# Nanobody design review: a barstar domain-containing protein from Actinomycetes

The starting design was a 120-residue nanobody that faced a largely helical surface of its target, a barstar (barnase inhibitor) domain-containing protein from Actinomycetes. All structures and binding effects described here came from computation, not experiment.

Target sequence: MGTFQATGEGALVRGMKWRPVSGAIAEAAREPYLLRERDRDRYEKALNGAGFTVRHVDVSGLWSEREASLAVARALGFPDFYHGGWDGFFDLLVSEFQERPDRIAVCLTGADELAQRDLRLFVRTSWQLQGATETIASEGEGAWQLEFLYWGQDWRSLE

Starting nanobody: QVQLQESGGGLVQPGGSLRLSCAASGSLSSYNIMGWYRQTPGNQRELVATIYNEFLKNYADSLKGRFTISRENAENTVYLQMNSLKPEDTAIYYCKYIQFGSSGHDIDYWGQGTQVTVSS

Backbone model:
């Protein structure tokens, strides 16, 4: 599996450029972006200032991949007939952005609770969402952007 | 396609300590979870600890505080520091590597196990 990283060269559509999250949030250096809840208001303001539309989804109560894909899809405005599942998520992802091209940052709140409860589900979800980021960057040729940020109280493990 | 090399097991007296290590090699992915499981005769393998990156750690509740998992990402090596060992910790300890594939299917890799025996 390869990781695609947009270069930030000029967008093919109306001059828009891919914008690294680290340009708005210096602490977001490497994906997955694991960020502290106490900084969220400040970081969301920075994302808005960098031109990101911010969307929210609470993942603290999720127990399955179906629930995770559905929660994110609803934050992205997927049609009502979608009922979850990553295969269907990717089948619809590009067409949803084609209808409304945008630069979106999805903030997953309670992500530390999910990781503590089910680390396998958390890592697999973040892997799938990284794939979504790469898909949108590639299909939009830098004019579309979809980023995921993971908010938690304390990401560092206590011994 | 992933190979795991465990070491550090052995015989130790109650109250003693051991440090297990597990080095992963082969076709490794940056999206992985490594960890330790243990098994006694007649029972299923049970979770000891897992780790993602250097700091997202989960422990079996009964072992937290006595056992510490850590990871050296540059060499894809995980360690299990086991302190205050008790006879009930006697088991075969297995390293596990979970690889998340591009098709969305996880692949679980297991080491061959290392024996830990806690006995006077």
């Amino acid at each position: 599996m390869g990781t695609f990283q947009a270069t930030g060269e000029g967008a093919l559509v109306r001059g828009m450029k891919w914008r690294p999250v680290s340009g708005a949030i210096a602490e977001a250096a490497r994906e997955p972006y694991l960020l502290r809840e106490r900084d969220r208001d400040r970081y969301e303001k920075a994302l808005n200032g960098a031109g990101f539309t911010v969307r929210h989804v609470d993942v603290s109560g999720l127990w399955s991949e179906r629930e995770a894909s559905l929660a994110v899809a609803r934050a992205l405005g997927f049609p009502d007939f979608y009922h979850g599942g990553w295969d269907g998520f990717f089948d619809l992802l590009v067409s949803e952005f084609q209808e409304r091209p945008d630069r979106i940052a999805v903030c997953l709140t309670g992500a530390d609770e999910l990781a503590q409860r089910d680390l396998r589900l958390f890592v697999r979800t973040s892997w799938q969402l990284q794939g979504a980021t790469e898909t949108i960057a590639s299909e939009g040729e830098g004019a579309w952007q979809l980023e995921f940020l993971y908010w938690g109280q304390d990401w560092r493990s206590l011994e | 396609q992933v190979q795991l090399q465990e070491s550090g097991g052995g015989l130790v007296q109650p109250g003693g300590s051991l440090r297990l290590s597990c080095a992963a090699s082969g076709s490794l992915s940056s999206y992985n979870i490594m960890g330790w499981y243990r098994q006694t005769p007649g029972n299923q393998r049970e979770l000891v600890a897992t780790i993602y990156n250097e700091f997202l750690k989960n422990y079996a509740d009964s072992l937290k505080g006595r056992f510490t998992i850590s990871r050296e990402n540059a060499e894809n090596t995980v360690y299990l520091q086991m302190n205050s060992l008790k006879p009930e910790d006697t088991a075969i300890y297995y390293c596990k590597y979970i690889q998340f594939g591009s098709s969305g299917h996880d692949i679980d890799y297991w080491g061959q196990g290392t024996q830990v025996t806690v006995s006077s």

Residues are numbered sequentially along each chain, not by an antibody scheme. In CDR1, the binder's Tyr31 lay against target Ser126 and Trp127, and its Ile33 against target Leu119, Arg120 and Val123. In CDR2, Tyr52 met target Pro32, Leu119 and Val123, while Phe55, Leu56 and Lys57 lined the target's C-terminal stretch from Trp155 to Glu159.

CDR3 gathered around the target's Arg120 and Arg124. The binder's Ile98 and Phe100 packed there, Asp106 and Asp108 supplied salt bridges, and Lys96 placed a like charge near Arg120. Each mutant was made from the incumbent, the best design up to that point, and compared with it.

## 1. Phe100→Tyr and Ser103→His

Following Phe100→Tyr and Ser103→His in CDR3, the complex was predicted to be about equally stable. Tyrosine lay against target Arg120, Val123 and Arg124, as phenylalanine had. Ser103 had no steady partner, and histidine only grazed target Asp87. Neither edit was kept.

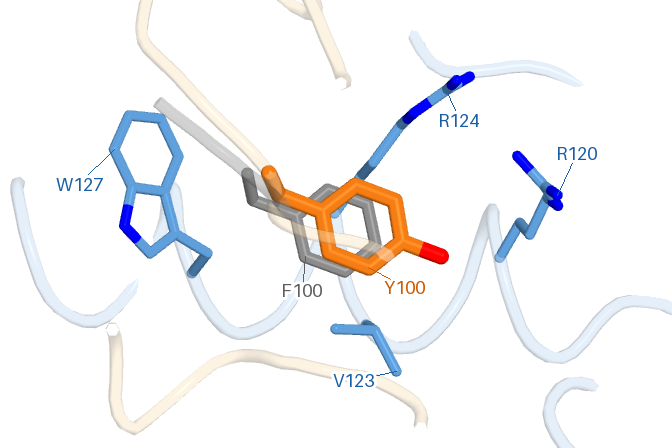
Phe100→Tyr beside target Arg120, Val123, Arg124 and Trp127, with the old side chain in gray, the new one in orange and target residues in blue. Dashes in these pictures mark polar contacts in a single prediction; the text follows the consensus of the predictions, so the two can differ.

## 2. Phe100→Tyr

The Phe100→Tyr variant on its own brought no predicted gain or loss. The ring retained the same target partners, so the site seemed indifferent to an added hydroxyl. A hydrogen bond appeared between binder Tyr52 and target Ser126 without evident benefit, and the starting design remained the incumbent.

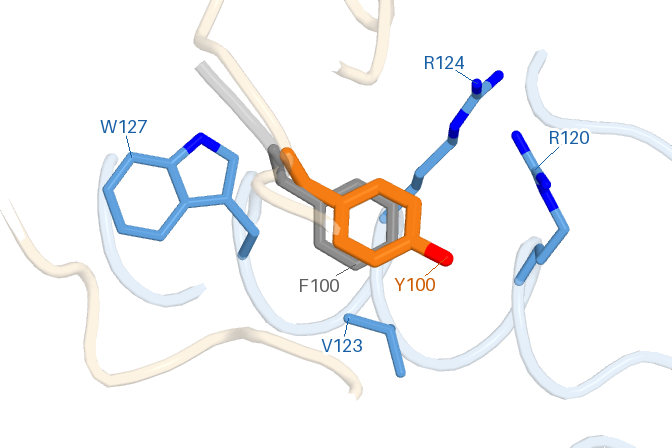
Phe100→Tyr with target Arg120, Val123, Arg124 and Trp127.

## 3. Phe100→Gln

In this model, Phe100→Gln appeared to leave the binder worse at binding the target. The mutant could not be placed with confidence, so its contacts were unknown. Since tyrosine was tolerated, the ring probably mattered: a flat aromatic face can cover target Val123 and lie along the neighboring arginines, which a flexible amide does poorly. Phe100 stayed.

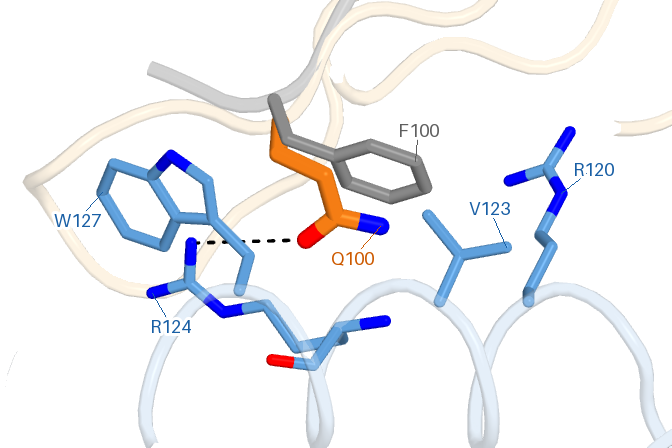
Phe100→Gln with target Arg120, Val123, Arg124 and Trp127.

## 4. Ile33→Val

As a result of Ile33→Val in CDR1, predicted affinity was neither gained nor lost. The shorter side chain still met target Leu119 and Val123 but no longer reached Arg120, suggesting that this extra reach contributed little. Elsewhere, binder Lys64 came near the like charge of target Arg156. Isoleucine was retained.

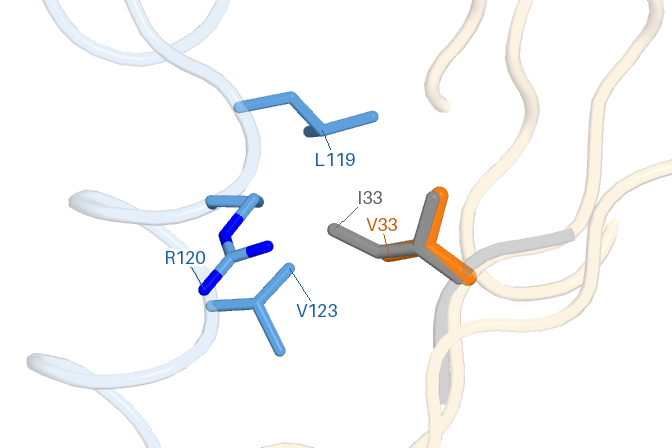
Ile33→Val with target Leu119, Arg120 and Val123.

## 5. Glu54→Asp

Following Glu54→Asp in CDR2, the modelled complex was more stable. Neither acid made a steady contact with the target, so no direct interaction explained the gain. Binder Asn58 did acquire a hydrogen bond to the backbone of target Gln116, and the shorter side chain may have let the loop settle differently. This mutant became the incumbent.

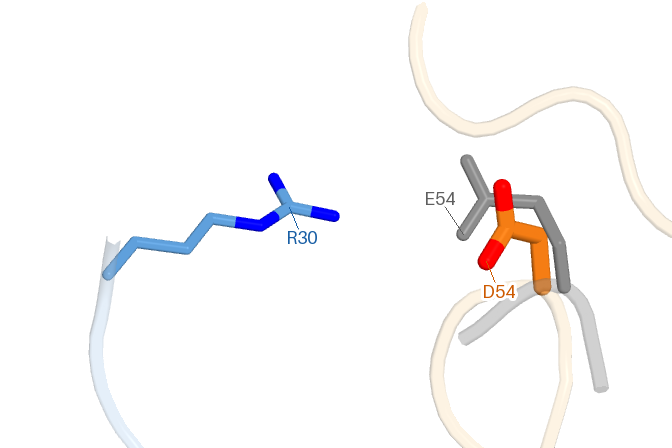
Glu54→Asp with target Arg30.

## 6. Tyr59→Met

The Tyr59→Met variant, at the far end of CDR2, was predicted to bind about as well as the incumbent. Neither the ring nor the flexible thioether engaged the target steadily, consistent with a position outside the working interface. The edit was not carried forward.

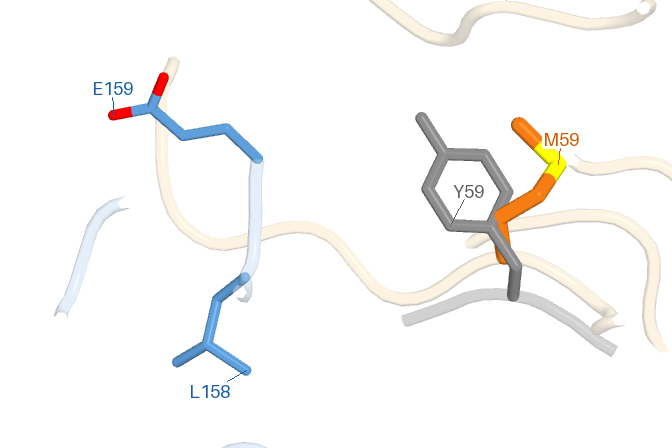
Tyr59→Met with target Leu158 and Glu159.

## 7. Tyr52→Leu

In this model, Tyr52→Leu in CDR2 appeared to leave the binder far worse at binding. Tyrosine had rested on target Leu119 and Val123, whereas the mutant had no reliable binding pose. Leucine is hydrophobic too, so greasiness alone seemed insufficient here. The ring's breadth, its hydroxyl or its support of the loop may have been needed. Tyr52 stayed.

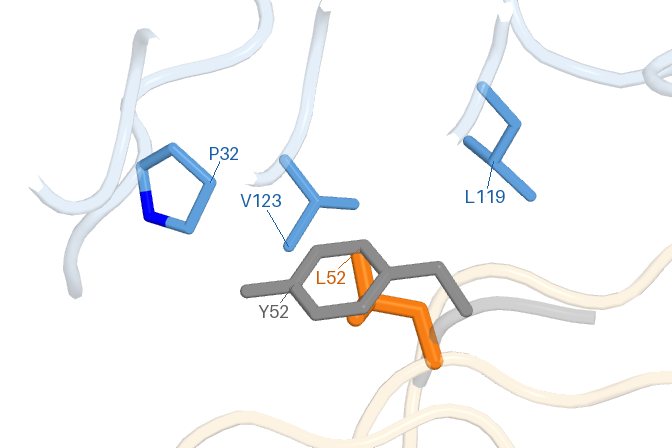
Tyr52→Leu with target Pro32, Leu119 and Val123.

## 8. Asp108→Thr

As a result of Asp108→Thr in CDR3, predicted affinity fell. Aspartate had formed a salt bridge with target Arg120, and neutral threonine found no steady partner. New packing between binder Ser102 and target Trp127 did not make up the difference. The lost charge pair was the likely cause, particularly with the binder's positive Lys96 near that arginine in the starting design. The edit was dropped.

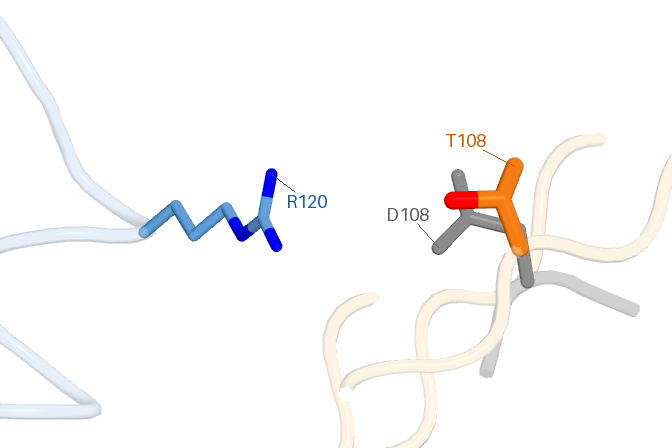
Asp108→Thr with target Arg120.

## 9. Gly104→Asn

Following Gly104→Asn in CDR3, the computed stability of the complex was essentially unchanged. Glycine had only brushed target Arg124, while asparagine formed a hydrogen bond with it. An exposed bond of this kind often yields little, because both partners give up bonds to water to make it. Gly104 was retained.

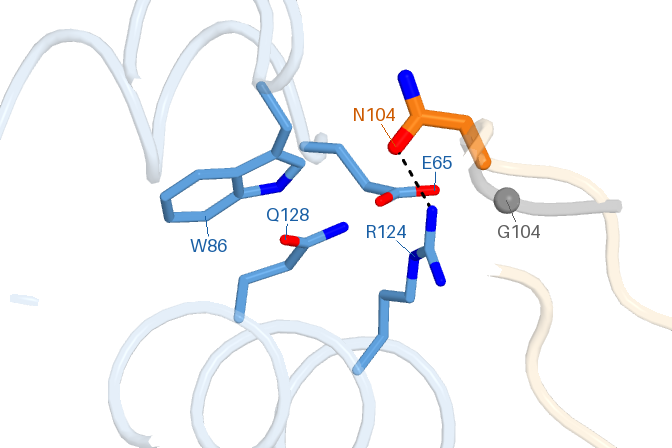
Gly104→Asn with target Glu65, Trp86, Arg124 and Gln128.

## 10. Leu56→Met

The Leu56→Met variant in CDR2 showed no predicted advantage or penalty. Leucine sat in a hydrophobic cluster of target Leu119, Phe122, Trp155 and Leu158. Methionine kept those partners and also reached Leu34, while binder Phe55 gained packing and a backbone hydrogen bond with target Glu159. Either nonpolar side chain apparently filled the site adequately, and the incumbent stood.

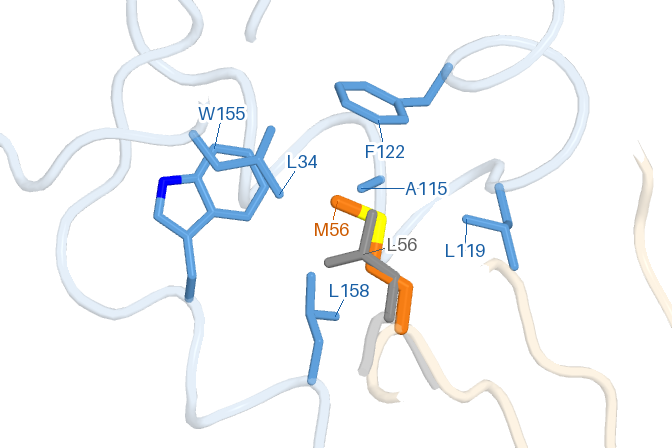
Leu56→Met with target Leu34, Ala115, Leu119, Phe122, Trp155 and Leu158.

## 11. Ser103→Tyr

In this model, Ser103→Tyr in CDR3 appeared to leave the binder no better or worse at binding. Tyrosine packed against target Asp87, where serine had made no lasting contact. A charged carboxylate offers a ring little hydrophobic surface, which may be why the contact brought nothing. The edit was set aside.

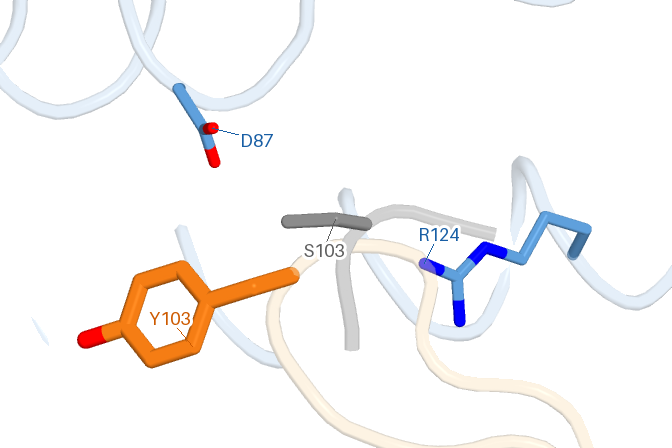
Ser103→Tyr with target Asp87 and Arg124.

## 12. Ile98→Val

As a result of Ile98→Val in CDR3, expected affinity stayed about level. Both side chains lay against target Arg120. Valine is smaller but likewise nonpolar and branched next to the backbone, which seemed enough to preserve the fit. Ile98 remained in the incumbent.

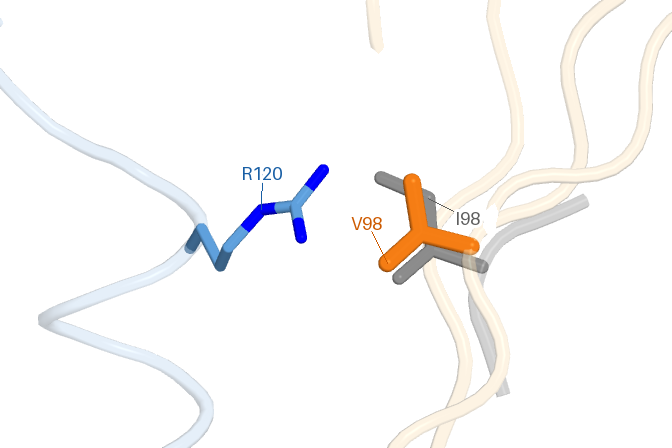
Ile98→Val with target Arg120.

## 13. Phe55→Tyr and Ser103→Pro

Following Phe55→Tyr in CDR2 and Ser103→Pro in CDR3, the complex was predicted to be more stable. Phe55 had packed against target Leu34 and Arg156. Tyrosine kept Leu34 and exchanged Arg156 for Glu159, with which it also made a backbone-to-backbone hydrogen bond. Pro103 lay against target Trp86, where serine had lacked a partner, and binder Asp106 came near the like charge of target Glu65.

Proline pairs well with aromatic rings and may also have stiffened the loop. Neither edit was tested alone, however, so the credit could not be divided. Both entered the new incumbent.

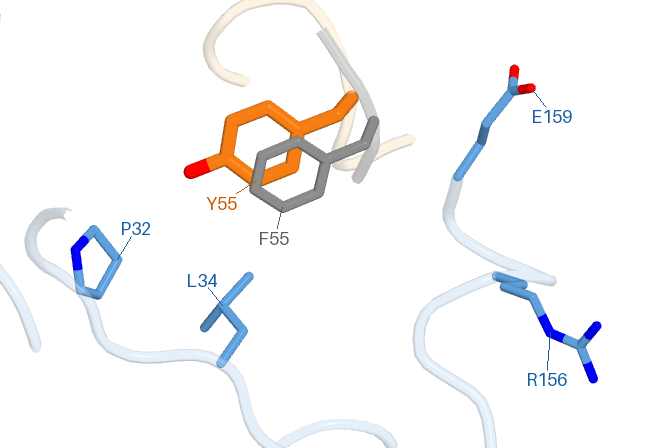
Phe55→Tyr with target Pro32, Leu34, Arg156 and Glu159.

## 14. Ile98→Gln

The Ile98→Gln variant was predicted to bind far worse and was dropped. Glutamine still lay against target Arg120, so the local contact did not explain the loss. CDR2 changed, though: binder Leu56 and Lys57 lost their contacts with target Leu158, and Lys57 also left Glu159. Binder Tyr55 gained a backbone hydrogen bond to target Ser157, and Lys64 approached the like charge of target Arg156.

Given that valine was tolerated, position 98 may need a compact nonpolar residue to support the binder's shape and seating.

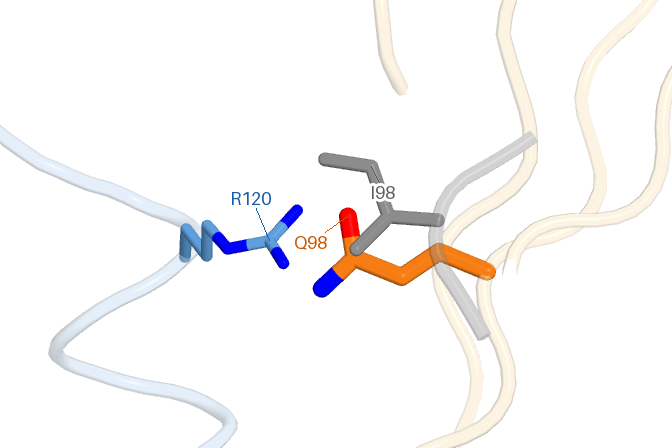
Ile98→Gln with target Arg120.

## 15. Tyr31→Asn

In this model, Tyr31→Asn in CDR1 appeared to make little difference to binding. Tyrosine had packed against target Trp127 and hydrogen-bonded to Gln130. Asparagine kept only the Trp127 contact, suggesting that both the large ring and its hydrogen bond were dispensable. The incumbent was unchanged.

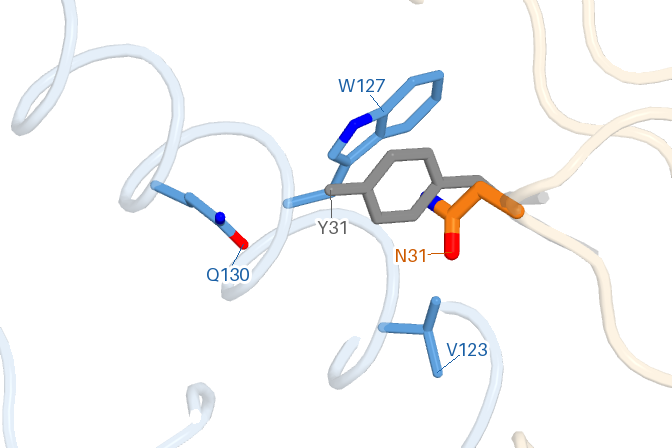
Tyr31→Asn with target Val123, Trp127 and Gln130.

## 16. Ser102→Thr and Gly104→Asp

As a result of Ser102→Thr and Gly104→Asp in CDR3, predicted affinity declined. Ser102 had made a backbone hydrogen bond to target Arg124, whereas threonine merely grazed Trp127. Gly104 had lightly touched target Glu65, and aspartate put a like charge beside it while forming a salt bridge with Arg124.

Binder Pro103 also left target Trp86, Lys57 lost its backbone bond to target Leu158, and Asp106 moved away from target Glu65. Charge repulsion or a reshaped loop could have outweighed the new salt bridge, but neither edit could be blamed alone. Both were discarded.

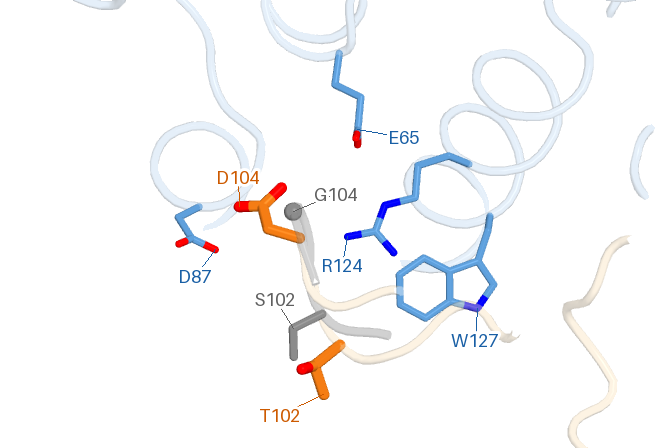
Gly104→Asp and Ser102→Thr with target Glu65, Asp87, Arg124 and Trp127.

## 17. Leu56→Arg

Following Leu56→Arg in CDR2, the modelled complex was far less stable. Leucine had been nestled among target Leu34, Leu119, Phe122, Trp155 and Leu158, and no trustworthy pose emerged for arginine. Methionine had been accepted here, so the likely problem was burying a bulky charged group among nonpolar side chains. Leu56 stayed.

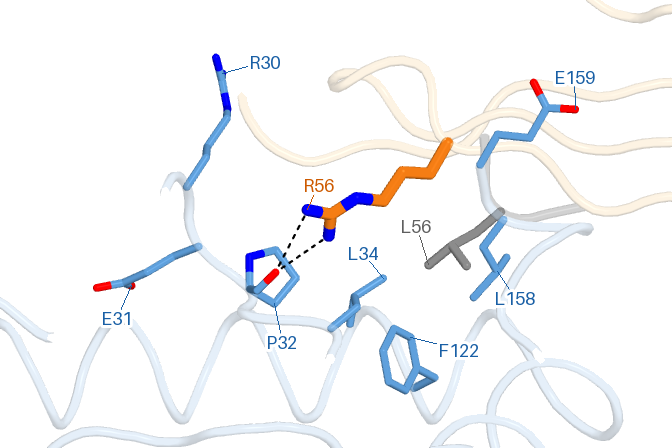
Leu56→Arg with target Arg30, Glu31, Pro32, Leu34, Phe122, Leu158 and Glu159.

## 18. Tyr31→Val

The Tyr31→Val variant in CDR1 was predicted to bind far better and was kept. Like asparagine, valine retained the packing against target Trp127 and gave up the hydrogen bond to Gln130, so the contacts alone did not account for the gain. A compact nonpolar side chain may have suited the tryptophan better than either a bulky ring or a polar amide.

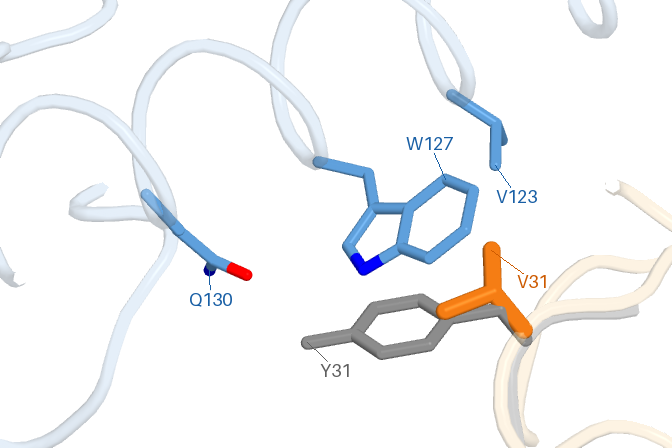
Tyr31→Val with target Val123, Trp127 and Gln130.

## The final design

The best design carried Tyr31→Val, Glu54→Asp, Phe55→Tyr and Ser103→Pro. It was predicted to bind far better than the starting nanobody, and its interface was modelled with confidence.

Final nanobody: QVQLQESGGGLVQPGGSLRLSCAASGSLSSVNIMGWYRQTPGNQRELVATIYNDYLKNYADSLKGRFTISRENAENTVYLQMNSLKPEDTAIYYCKYIQFGSPGHDIDYWGQGTQVTVSS

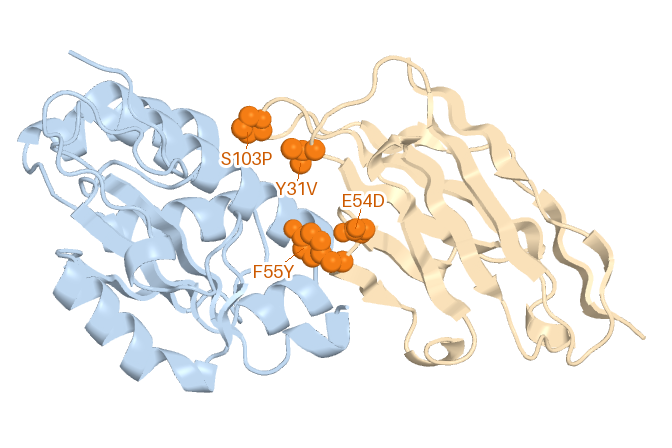
The whole final complex, with the target in pale blue, the binder in pale orange and the side chains that differ from the start as orange spheres.

## What this target wants from a binder

The predictions favored nonpolar coverage of the target's helical face from Leu119 to Trp127. That meant tyrosine at binder position 52 over Leu119 and Val123, phenylalanine or tyrosine at 100, and isoleucine or valine at 33 and 98. Against target Trp127, valine was the best residue tried at binder position 31. The hydrophobic cluster around target Phe122, Trp155 and Leu158 accepted leucine or methionine at binder position 56.

Around this core, the predictions favored an acid at binder position 108 to pair with target Arg120. The final model also paired binder Asp106 with target Arg124 and held backbone hydrogen bonds from binder Lys57 to target Leu158 and from Gly101 and Ser102 to target Arg124. Asp54 was preferred, apparently for indirect reasons, and Tyr55 and Pro103 were supported as a pair, resting on target Leu34 and Trp86 respectively.

The predictions argued against arginine at binder position 56, glutamine at 98 or 100, leucine at 52, threonine at 108, and Thr102 combined with Asp104 near target Glu65. Added peripheral contacts, such as those of Tyr103 or Asn104, brought no computed benefit on their own.